Client: The target is an iron chaperone from Bacillota: MMETLEEYVAIIPDAQQRTKFLMLCQWVSETFPELQLRFGWRQPMFTHHGTFILGLKQTKKYITVSPEVAAMKQFTARLDAIGYAHTDNTFRIGWQEIVDYELLQAIIQFNMEDKANCTTFWRAKPSKT

The starting minibinder is: SSARLDWLPPAIRRAMIDIVRDELGVSNAEAVVDRFLEVMYGDDRRDPNDAIAALKREFPGLSDDDISDLSDYYYDAQARVKAQ

Predicted complex (target, then binder):
Amino acid sequence: MMETLEEYVAIIPDAQQRTKFLMLCQWVSETFPELQLRFGWRQPMFTHHGTFILGLKQTKKYITVSPEVAAMKQFTARLDAIGYAHTDNTFRIGWQEIVDYELLQAIIQFNMEDKANCTTFWRAKPSKT
Amino acid sequence: SSARLDWLPPAIRRAMIDIVRDELGVSNAEAVVDRFLEVMYGDDRRDPNDAIAALKREFPGLSDDDISDLSDYYYDAQARVKAQ
């Protein structure tokens, strides 16, 4: 089972991509020292008091960023403006695309504030009906 | 039981089933997809490691890599439908 960032980035064959992914994860940890890094789905996940804040996953073509649907809805216009490909629940930063750290900071900050009283790993579902 | 995934557009569910069948070559792709979506996003939503453990227990023919790839297949299904 993959349990450290060192083990995770070692699976990235391209050295530039390894450095980029590592620097992104380090930036999150340094900017938000209250977040705890853990591994789920064989990818790094940042949590705050046990609740999920942000997930990062490498692929051959992209970094996949997972901030939950609520954050995706909040930031759709900014994702469109920078040109990051996205779905309802994740977006992707191509390995050749710049990382918009201001956008990432805003997303993480939104999740930490919006989930300040969240006692579960995921947000509660908006409705069952 | 029939309403477990009513939050999800049927086209996305169908696309994910097709991707999983093609990539994993399994005859139970529908069961795998439905259970993944339920433990990750549905009424039985869990911590990711608990969700992985449940999927490994329920689908012992899937490797750790197969289970890990399900979230990517879900992204791909959503992107495929959005592009239409």

Consultant: All the structures and outcomes we discuss are computed, and none rests on a binding measurement.

Client: Is the binder predicted to be weaker or stronger with Tyr75Phe?

Consultant: Far stronger. The starting design has no reliable pose, whereas Phe75, on the binder's fourth helix, settles against the target's Ala85, His86, Thr87, Thr90, Phe91 and Arg92. Only a hydroxyl is removed, so I infer that this patch welcomes the ring but accommodates that extra group poorly. This design becomes the parent.

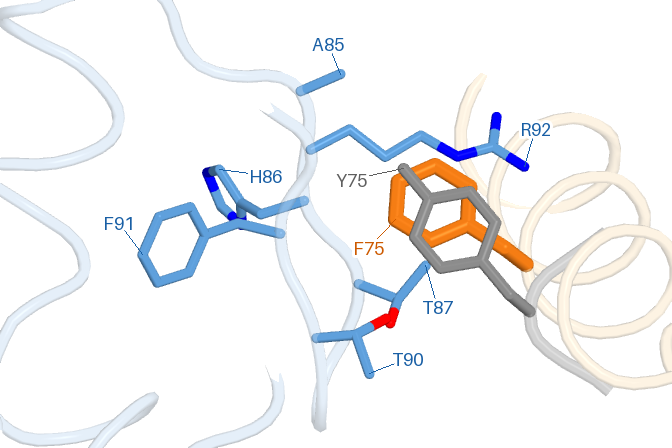
Tyr75Phe, with the old side chain gray, the new one orange, and target residues Ala85, His86, Thr87, Thr90, Phe91 and Arg92 blue. Only one of the repeated predictions is pictured each time, with dashes for its possible hydrogen bonds; the discussion ignores those that don't recur across predictions.

Client: What is the predicted verdict on Arg4Asn + Phe36His + Ala79Met: a help, a hindrance, or neither?

Consultant: A help. Binder positions 4 and 36 make no lasting target contact before or after. Met79, a helical turn beyond Phe75, reaches the target's Thr87, which alanine did not, and binder Asp72 gains a salt bridge to target Lys57. The longer side chain may extend the packing, but no single edit can take the credit. All three carry forward.

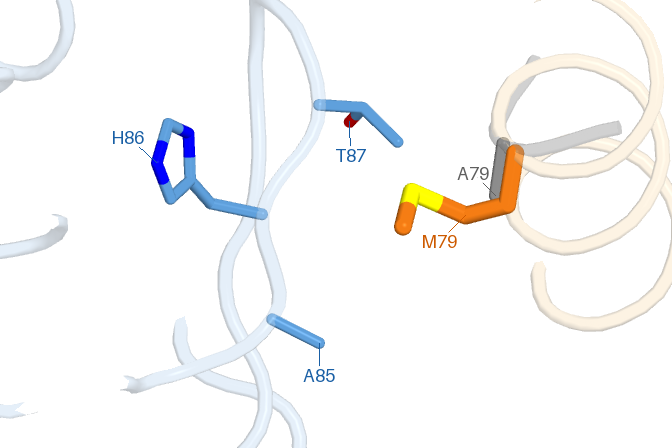
Ala79Met beside target Ala85, His86 and Thr87.

Client: Is predicted binding worse or better with Asp69Glu?

Consultant: Neither; it is essentially unchanged. Both acids only graze the target's Lys57 from the fourth helix, so the extra length buys no salt bridge. Binder Asn49 loses its packing on target Gly40 at no evident cost. The parent stays.

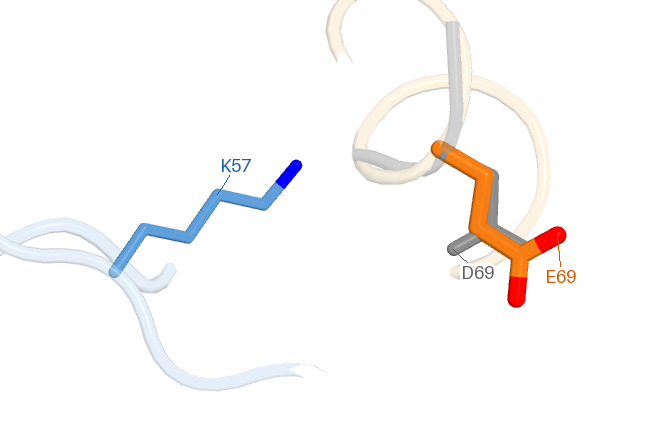
Asp69Glu beside target Lys57.

Client: Weaker or stronger in the predictions: the binder with Phe75Leu?

Consultant: Much weaker. Leucine keeps the target's Thr87, Thr90 and Arg92 but gives up Ala85, His86 and Phe91, and binder Ser71 loses a hydrogen bond to target Lys57. Being hydrophobic is apparently not enough, as a branched side chain covers less of this patch than a flat ring. We keep Phe75.

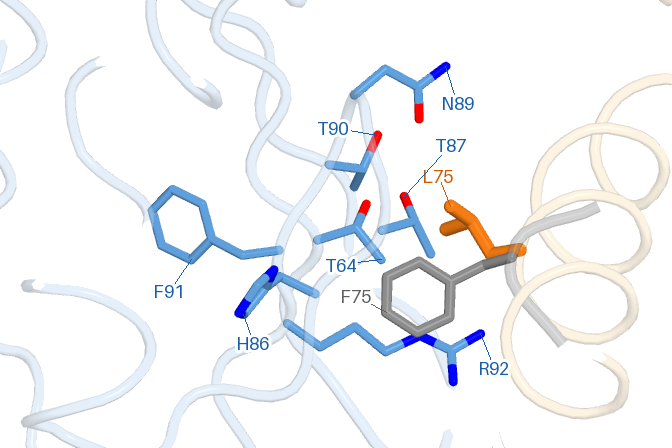
Phe75Leu with target Thr64, His86, Thr87, Asn89, Thr90, Phe91 and Arg92.

Client: Would you expect Asp43Met to help binding, hinder it, or neither?

Consultant: Neither, really. In a binder loop, Asp43 forms a salt bridge with the target's Lys125, and methionine packs on that lysine instead. Lysine offers a hydrocarbon stem as well as a charged tip, so one interaction may stand in for the other. The parent keeps Asp43.

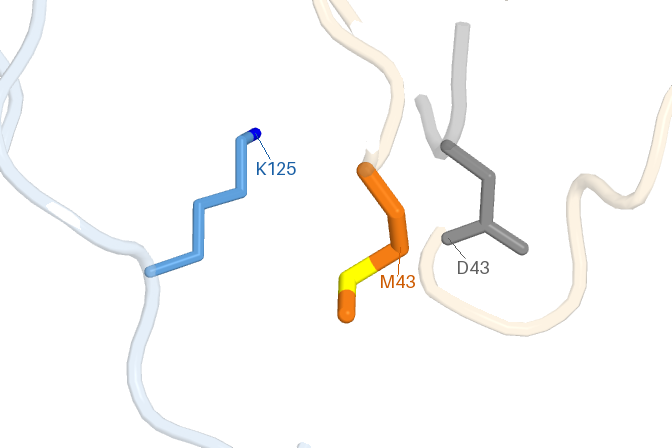
Asp43Met beside target Lys125.

Client: Does modelled binding get worse or better with Ile52Phe?

Consultant: Better. On the binder's third helix, Ile52 packs on the target's Trp41, while phenylalanine also reaches Arg42. A broad ring plausibly suits the flat faces of both. The surroundings adjust too: binder His36 and Met40 now meet Trp41, and Pro48 meets target Gly40. Binder Asp47, Asn49 and Lys56 lose their packing on target Phe121, Gly40 and Trp41, respectively. This is the new parent.

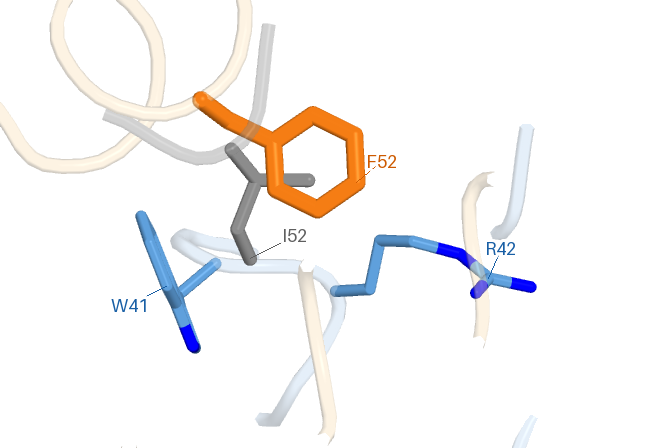
Ile52Phe with target Trp41 and Arg42.

Client: Is the binder expected to be weaker or stronger with Pro48Val?

Consultant: Far weaker. Pro48, early in the third helix, nestles among the target's Gly40, Met45, Phe121 and Trp122. With valine the binder adopts a different pose, and this position meets target Thr59 instead. Proline's compact ring probably both fits that hollow and fixes the local backbone. It stays.

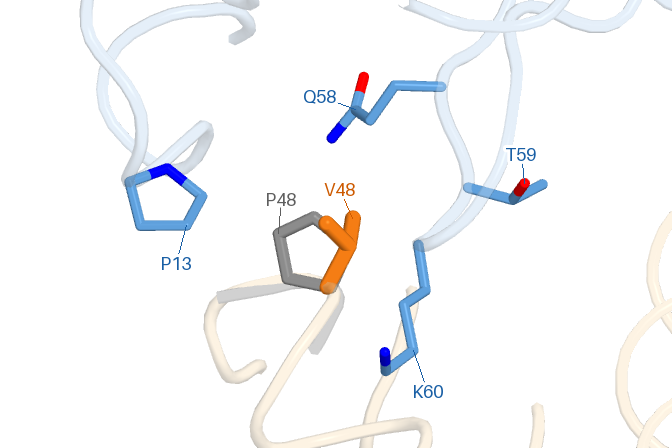
Pro48Val, with the old binder laid onto the new pose, near target Pro13, Gln58, Thr59 and Lys60.

Client: And your predicted verdict on Tyr74Asn: help, hindrance, or neither?

Consultant: A hindrance. Tyr74, on the fourth helix, just brushes the target's Asp88 and Asn89, and asparagine makes no steady contact. So small a loss hardly explains the result, though asparagine's poor fit to helices may contribute. The parent keeps Tyr74.

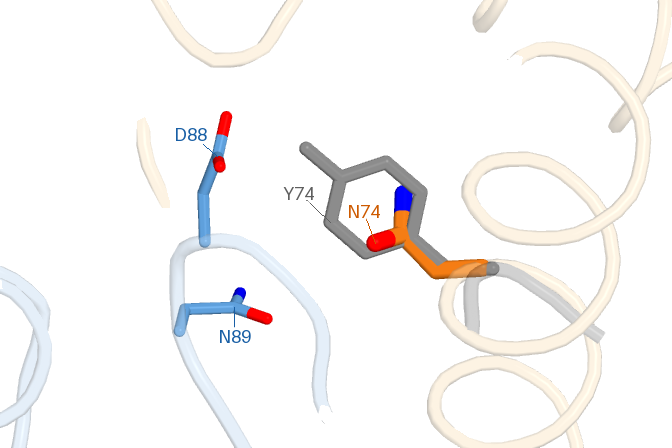
Tyr74Asn near target Asp88 and Asn89.

Client: Is computed binding worse or better with Phe75His?

Consultant: Neither; about the same. Histidine loses the target's Ala85 but keeps the rest of the patch and adds hydrogen bonds to Thr90 and Arg92. Binder Gln78 gains one to target Asn89, while binder Ser68 loses its backbone bond to target Lys57. Set beside leucine, this suggests that a flat ring matters more than hydrophobicity. Phe75 remains.

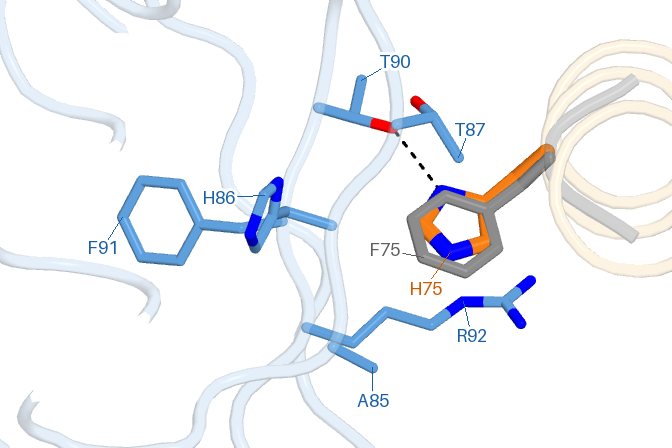
Phe75His with target Ala85, His86, Thr87, Thr90, Phe91 and Arg92.

Client: Weaker or stronger, as modelled: the binder with Phe52Tyr?

Consultant: Weaker. Tyrosine holds on to the target's Trp41 but loses Arg42, and binder Ser68 loses its hydrogen bonds to both. New bonds from binder Ser68 and Ser71 to target Lys57, and packing of binder Asp47 on target Phe121, do not compensate. The hydroxyl seems to disturb the fit around Arg42, so Phe52 stays.

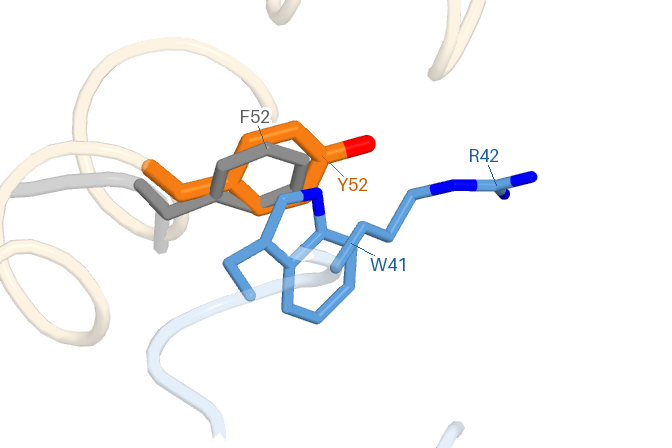
Phe52Tyr with target Trp41 and Arg42.

Client: Is Asp47Asn + Phe52Tyr + Leu55Val predicted to help, hinder, or neither?

Consultant: To hinder, badly. Binder position 47 trades a salt bridge with the target's Arg38 for packing on Phe121, and Tyr52 again misses target Arg42, although binder Ser68 now packs there. The shorter Val55 leaves target Trp41, as do binder His36 and Met40. The drop exceeds that for Phe52Tyr alone, implicating one or both of the other edits. None is kept.

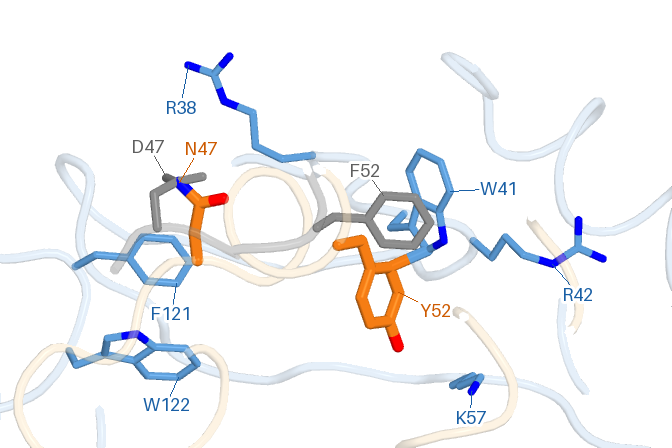
Phe52Tyr and Asp47Asn with target Arg38, Trp41, Arg42, Lys57, Phe121 and Trp122.

Client: Should we expect worse or better binding with Asp47Gly?

Consultant: Worse. This binder loop residue loses its salt bridge to the target's Arg38, and glycine only skims Trp122. Binder Ser68 also loses its hydrogen bond to target Arg42. The missing charge is a likely cause, though glycine may also loosen the loop leading into Pro48. Asp47 stays.

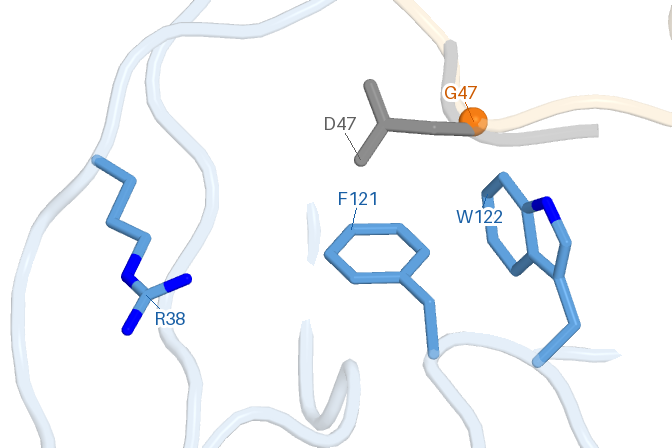
Asp47Gly with target Arg38, Phe121 and Trp122.

Client: Does Arg45Leu make predicted binding weaker or stronger?

Consultant: Neither. Arginine and leucine both rest on the target's Trp122 from the same binder loop. That suggests the contact needs some hydrocarbon surface more than a positive charge. The parent is unchanged.

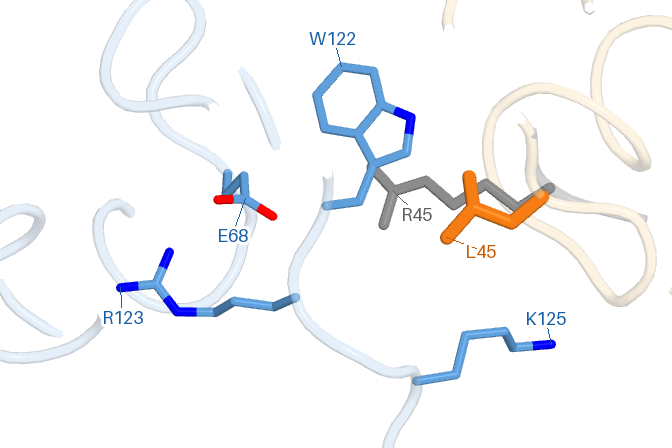
Arg45Leu with target Glu68, Trp122, Arg123 and Lys125.

Client: What do the predictions make of Lys82Leu: a help, a hindrance, or neither?

Consultant: A large hindrance. Near the end of the fourth helix, Lys82 donates a hydrogen bond to the backbone of the target's His86. Leucine cannot, and loses contact. Binder Ser68 also loses its bond to target Arg42, while binder Arg45 gains one to the backbone of target Arg123. The lysine may pin down this end of the helix, and we keep it.

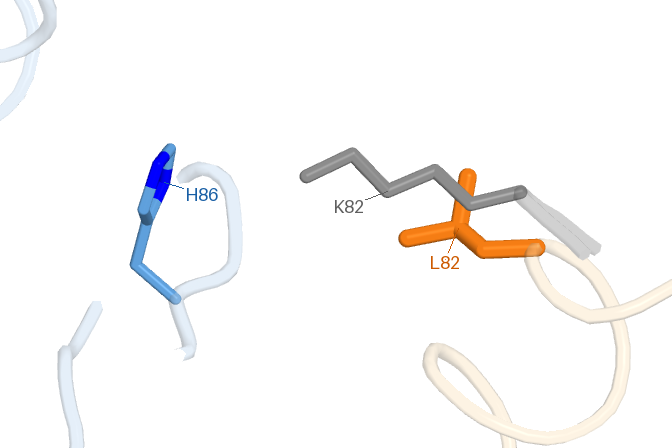
Lys82Leu beside target His86.

Client: Is modelled binding worse or better with Asp43Ser + Phe52Met + Asp69Ser?

Consultant: Worse. Ser43 gives up the salt bridge to the target's Lys125, and Ser69 loses a faint contact with Lys57. Met52 still packs on target Trp41 and Arg42, but binder Ser68 loses its hydrogen bonds to them and gains one to Lys57. Flexible methionine may support this region less well than a ring, though the edits cannot be separated. The parent stands.

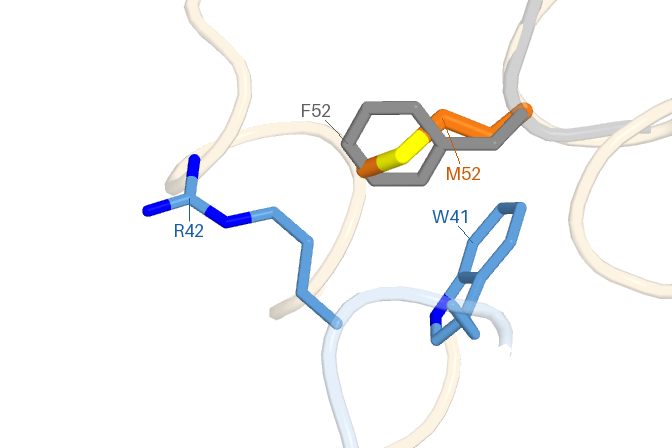
Phe52Met with target Trp41 and Arg42.

Client: Weaker or stronger by prediction: the binder with Met40Tyr + Asp43Met + Lys82His?

Consultant: Much weaker. The pose shifts, and Tyr40, on the second helix, hydrogen bonds to the target's Gln43 in place of packing on Trp41. Binder His36 and Leu55 leave Trp41 too. Met43 hardly reaches target Lys125, and His82 loses the bond to target His86. Asp43Met was neutral in an earlier parent, so suspicion falls mainly on the other edits. All are dropped.

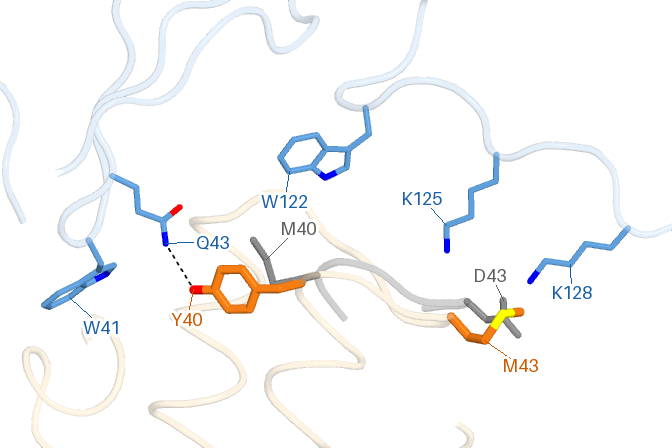
Met40Tyr and Asp43Met with target Trp41, Gln43, Trp122, Lys125 and Lys128.

Client: Would you expect help, hindrance, or neither from Met40Ile + Arg46Met + Asn49Thr?

Consultant: Hindrance. Ile40 no longer reaches the target's Trp41. Thr49, on the third helix, bonds to target Arg38 in place of asparagine's bonds to the backbone of Phe39 and Trp41. Met46 keeps its bond to target Trp122, which uses the binder's backbone. Binder Ser68 loses its bonds to target Trp41 and Arg42, and gains elsewhere, including a salt bridge from binder Arg45 to target Glu68, fall short. Blame is hard to divide, and the parent stays.

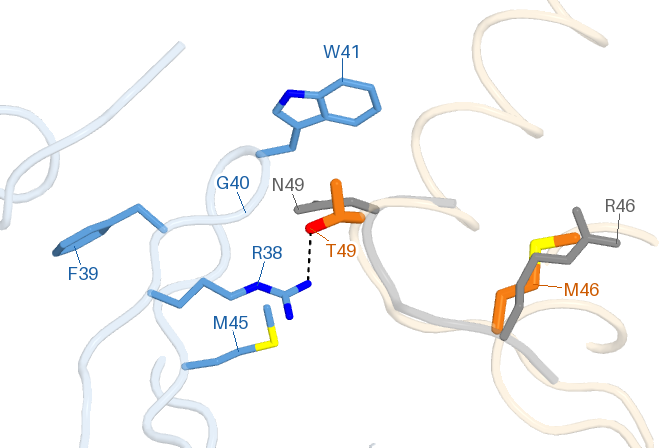
Asn49Thr and Arg46Met with target Arg38, Phe39, Gly40, Trp41 and Met45.

Client: Is predicted binding worse or better with Leu70Met + Phe75Trp + Met79Glu?

Consultant: Worse. Binder position 70 only grazes the target's Trp41 either way, and Trp75 covers the same patch as phenylalanine. Glu79 merely brushes target His86 and Thr87, where methionine packed on Thr87, and binder Asp76 loses its salt bridge to target Arg92. The larger ring or the new charge could be responsible. None carries forward.

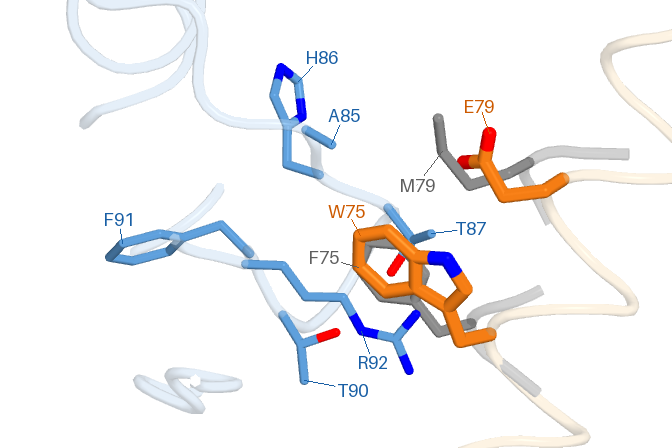
Phe75Trp and Met79Glu with target Ala85, His86, Thr87, Thr90, Phe91 and Arg92.

Client: Is the binder computed to be weaker or stronger with Pro48Leu + Leu55Ala + Ser68Leu?

Consultant: Far weaker. The pose moves, and Leu48 leaves proline's hollow for the target's Trp41, which binder Ala55, His36 and Met40 no longer contact. Leu68 packs on target Trp41 and Arg42 but lacks serine's hydrogen bonds, and binder Asp43 loses its salt bridge to target Lys125. This echoes the earlier loss of Pro48, although any of these edits could contribute. The parent is retained.

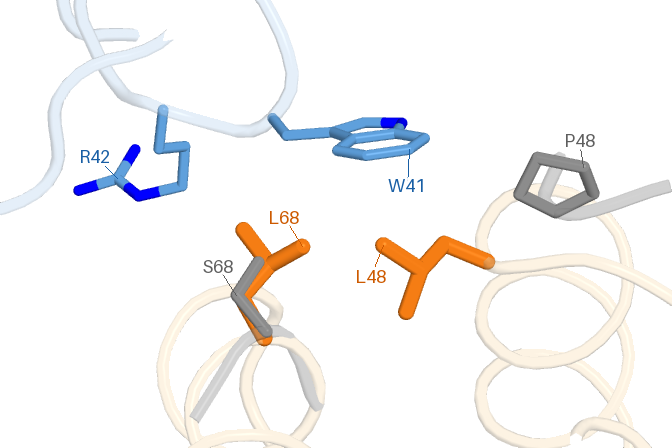
Pro48Leu and Ser68Leu, with the old binder laid onto the new pose, near target Trp41 and Arg42.

Client: Which design comes out best overall?

Consultant: The parent from round six, carrying Arg4Asn + Phe36His + Ile52Phe + Tyr75Phe + Ala79Met. It has a confidently modelled interface and is predicted to bind far better than the start: SSANLDWLPPAIRRAMIDIVRDELGVSNAEAVVDRHLEVMYGDDRRDPNDAFAALKREFPGLSDDDISDLSDYYFDAQMRVKAQ

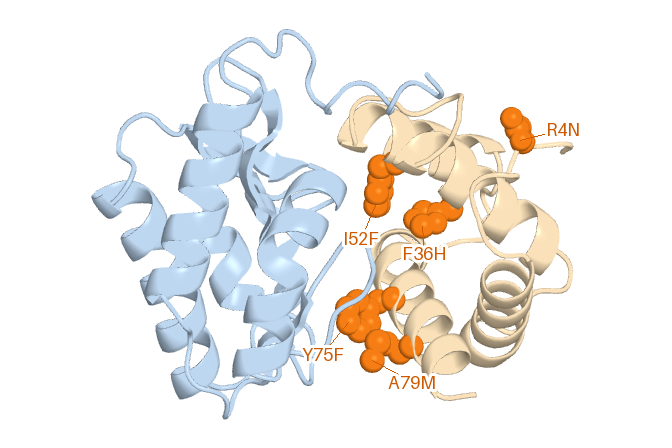
The whole final complex, with the target pale blue, the binder pale orange, and side chains that differ from the start as orange spheres.

Client: So what does this target want from a binder?

Consultant: The predictions favor a flat ring at binder position 75, phenylalanine or histidine, against the target patch around Thr87, Thr90 and Arg92. Nearby, Met79 supplies packing and Lys82 a hydrogen bond to the backbone of target His86. They also favor enclosing target Trp41 with binder Phe52, supported by His36, Met40 and Leu55, while binder Asn49 and Ser68 hydrogen bond to that loop. Binder Pro48 belongs in the hollow beside target Phe121 and Trp122.

Binder Asp47, Asp65, Asp72 and Asp76 pair with target Arg38, Arg42, Lys57 and Arg92, though only Asp47 is tested by an edit. Binder positions 43, 45 and 69 tolerate the single edits tried. The predictions argue against tyrosine at 52 or 75, leucine at 75 or 82, glycine at 47, asparagine at 74, and replacing Pro48.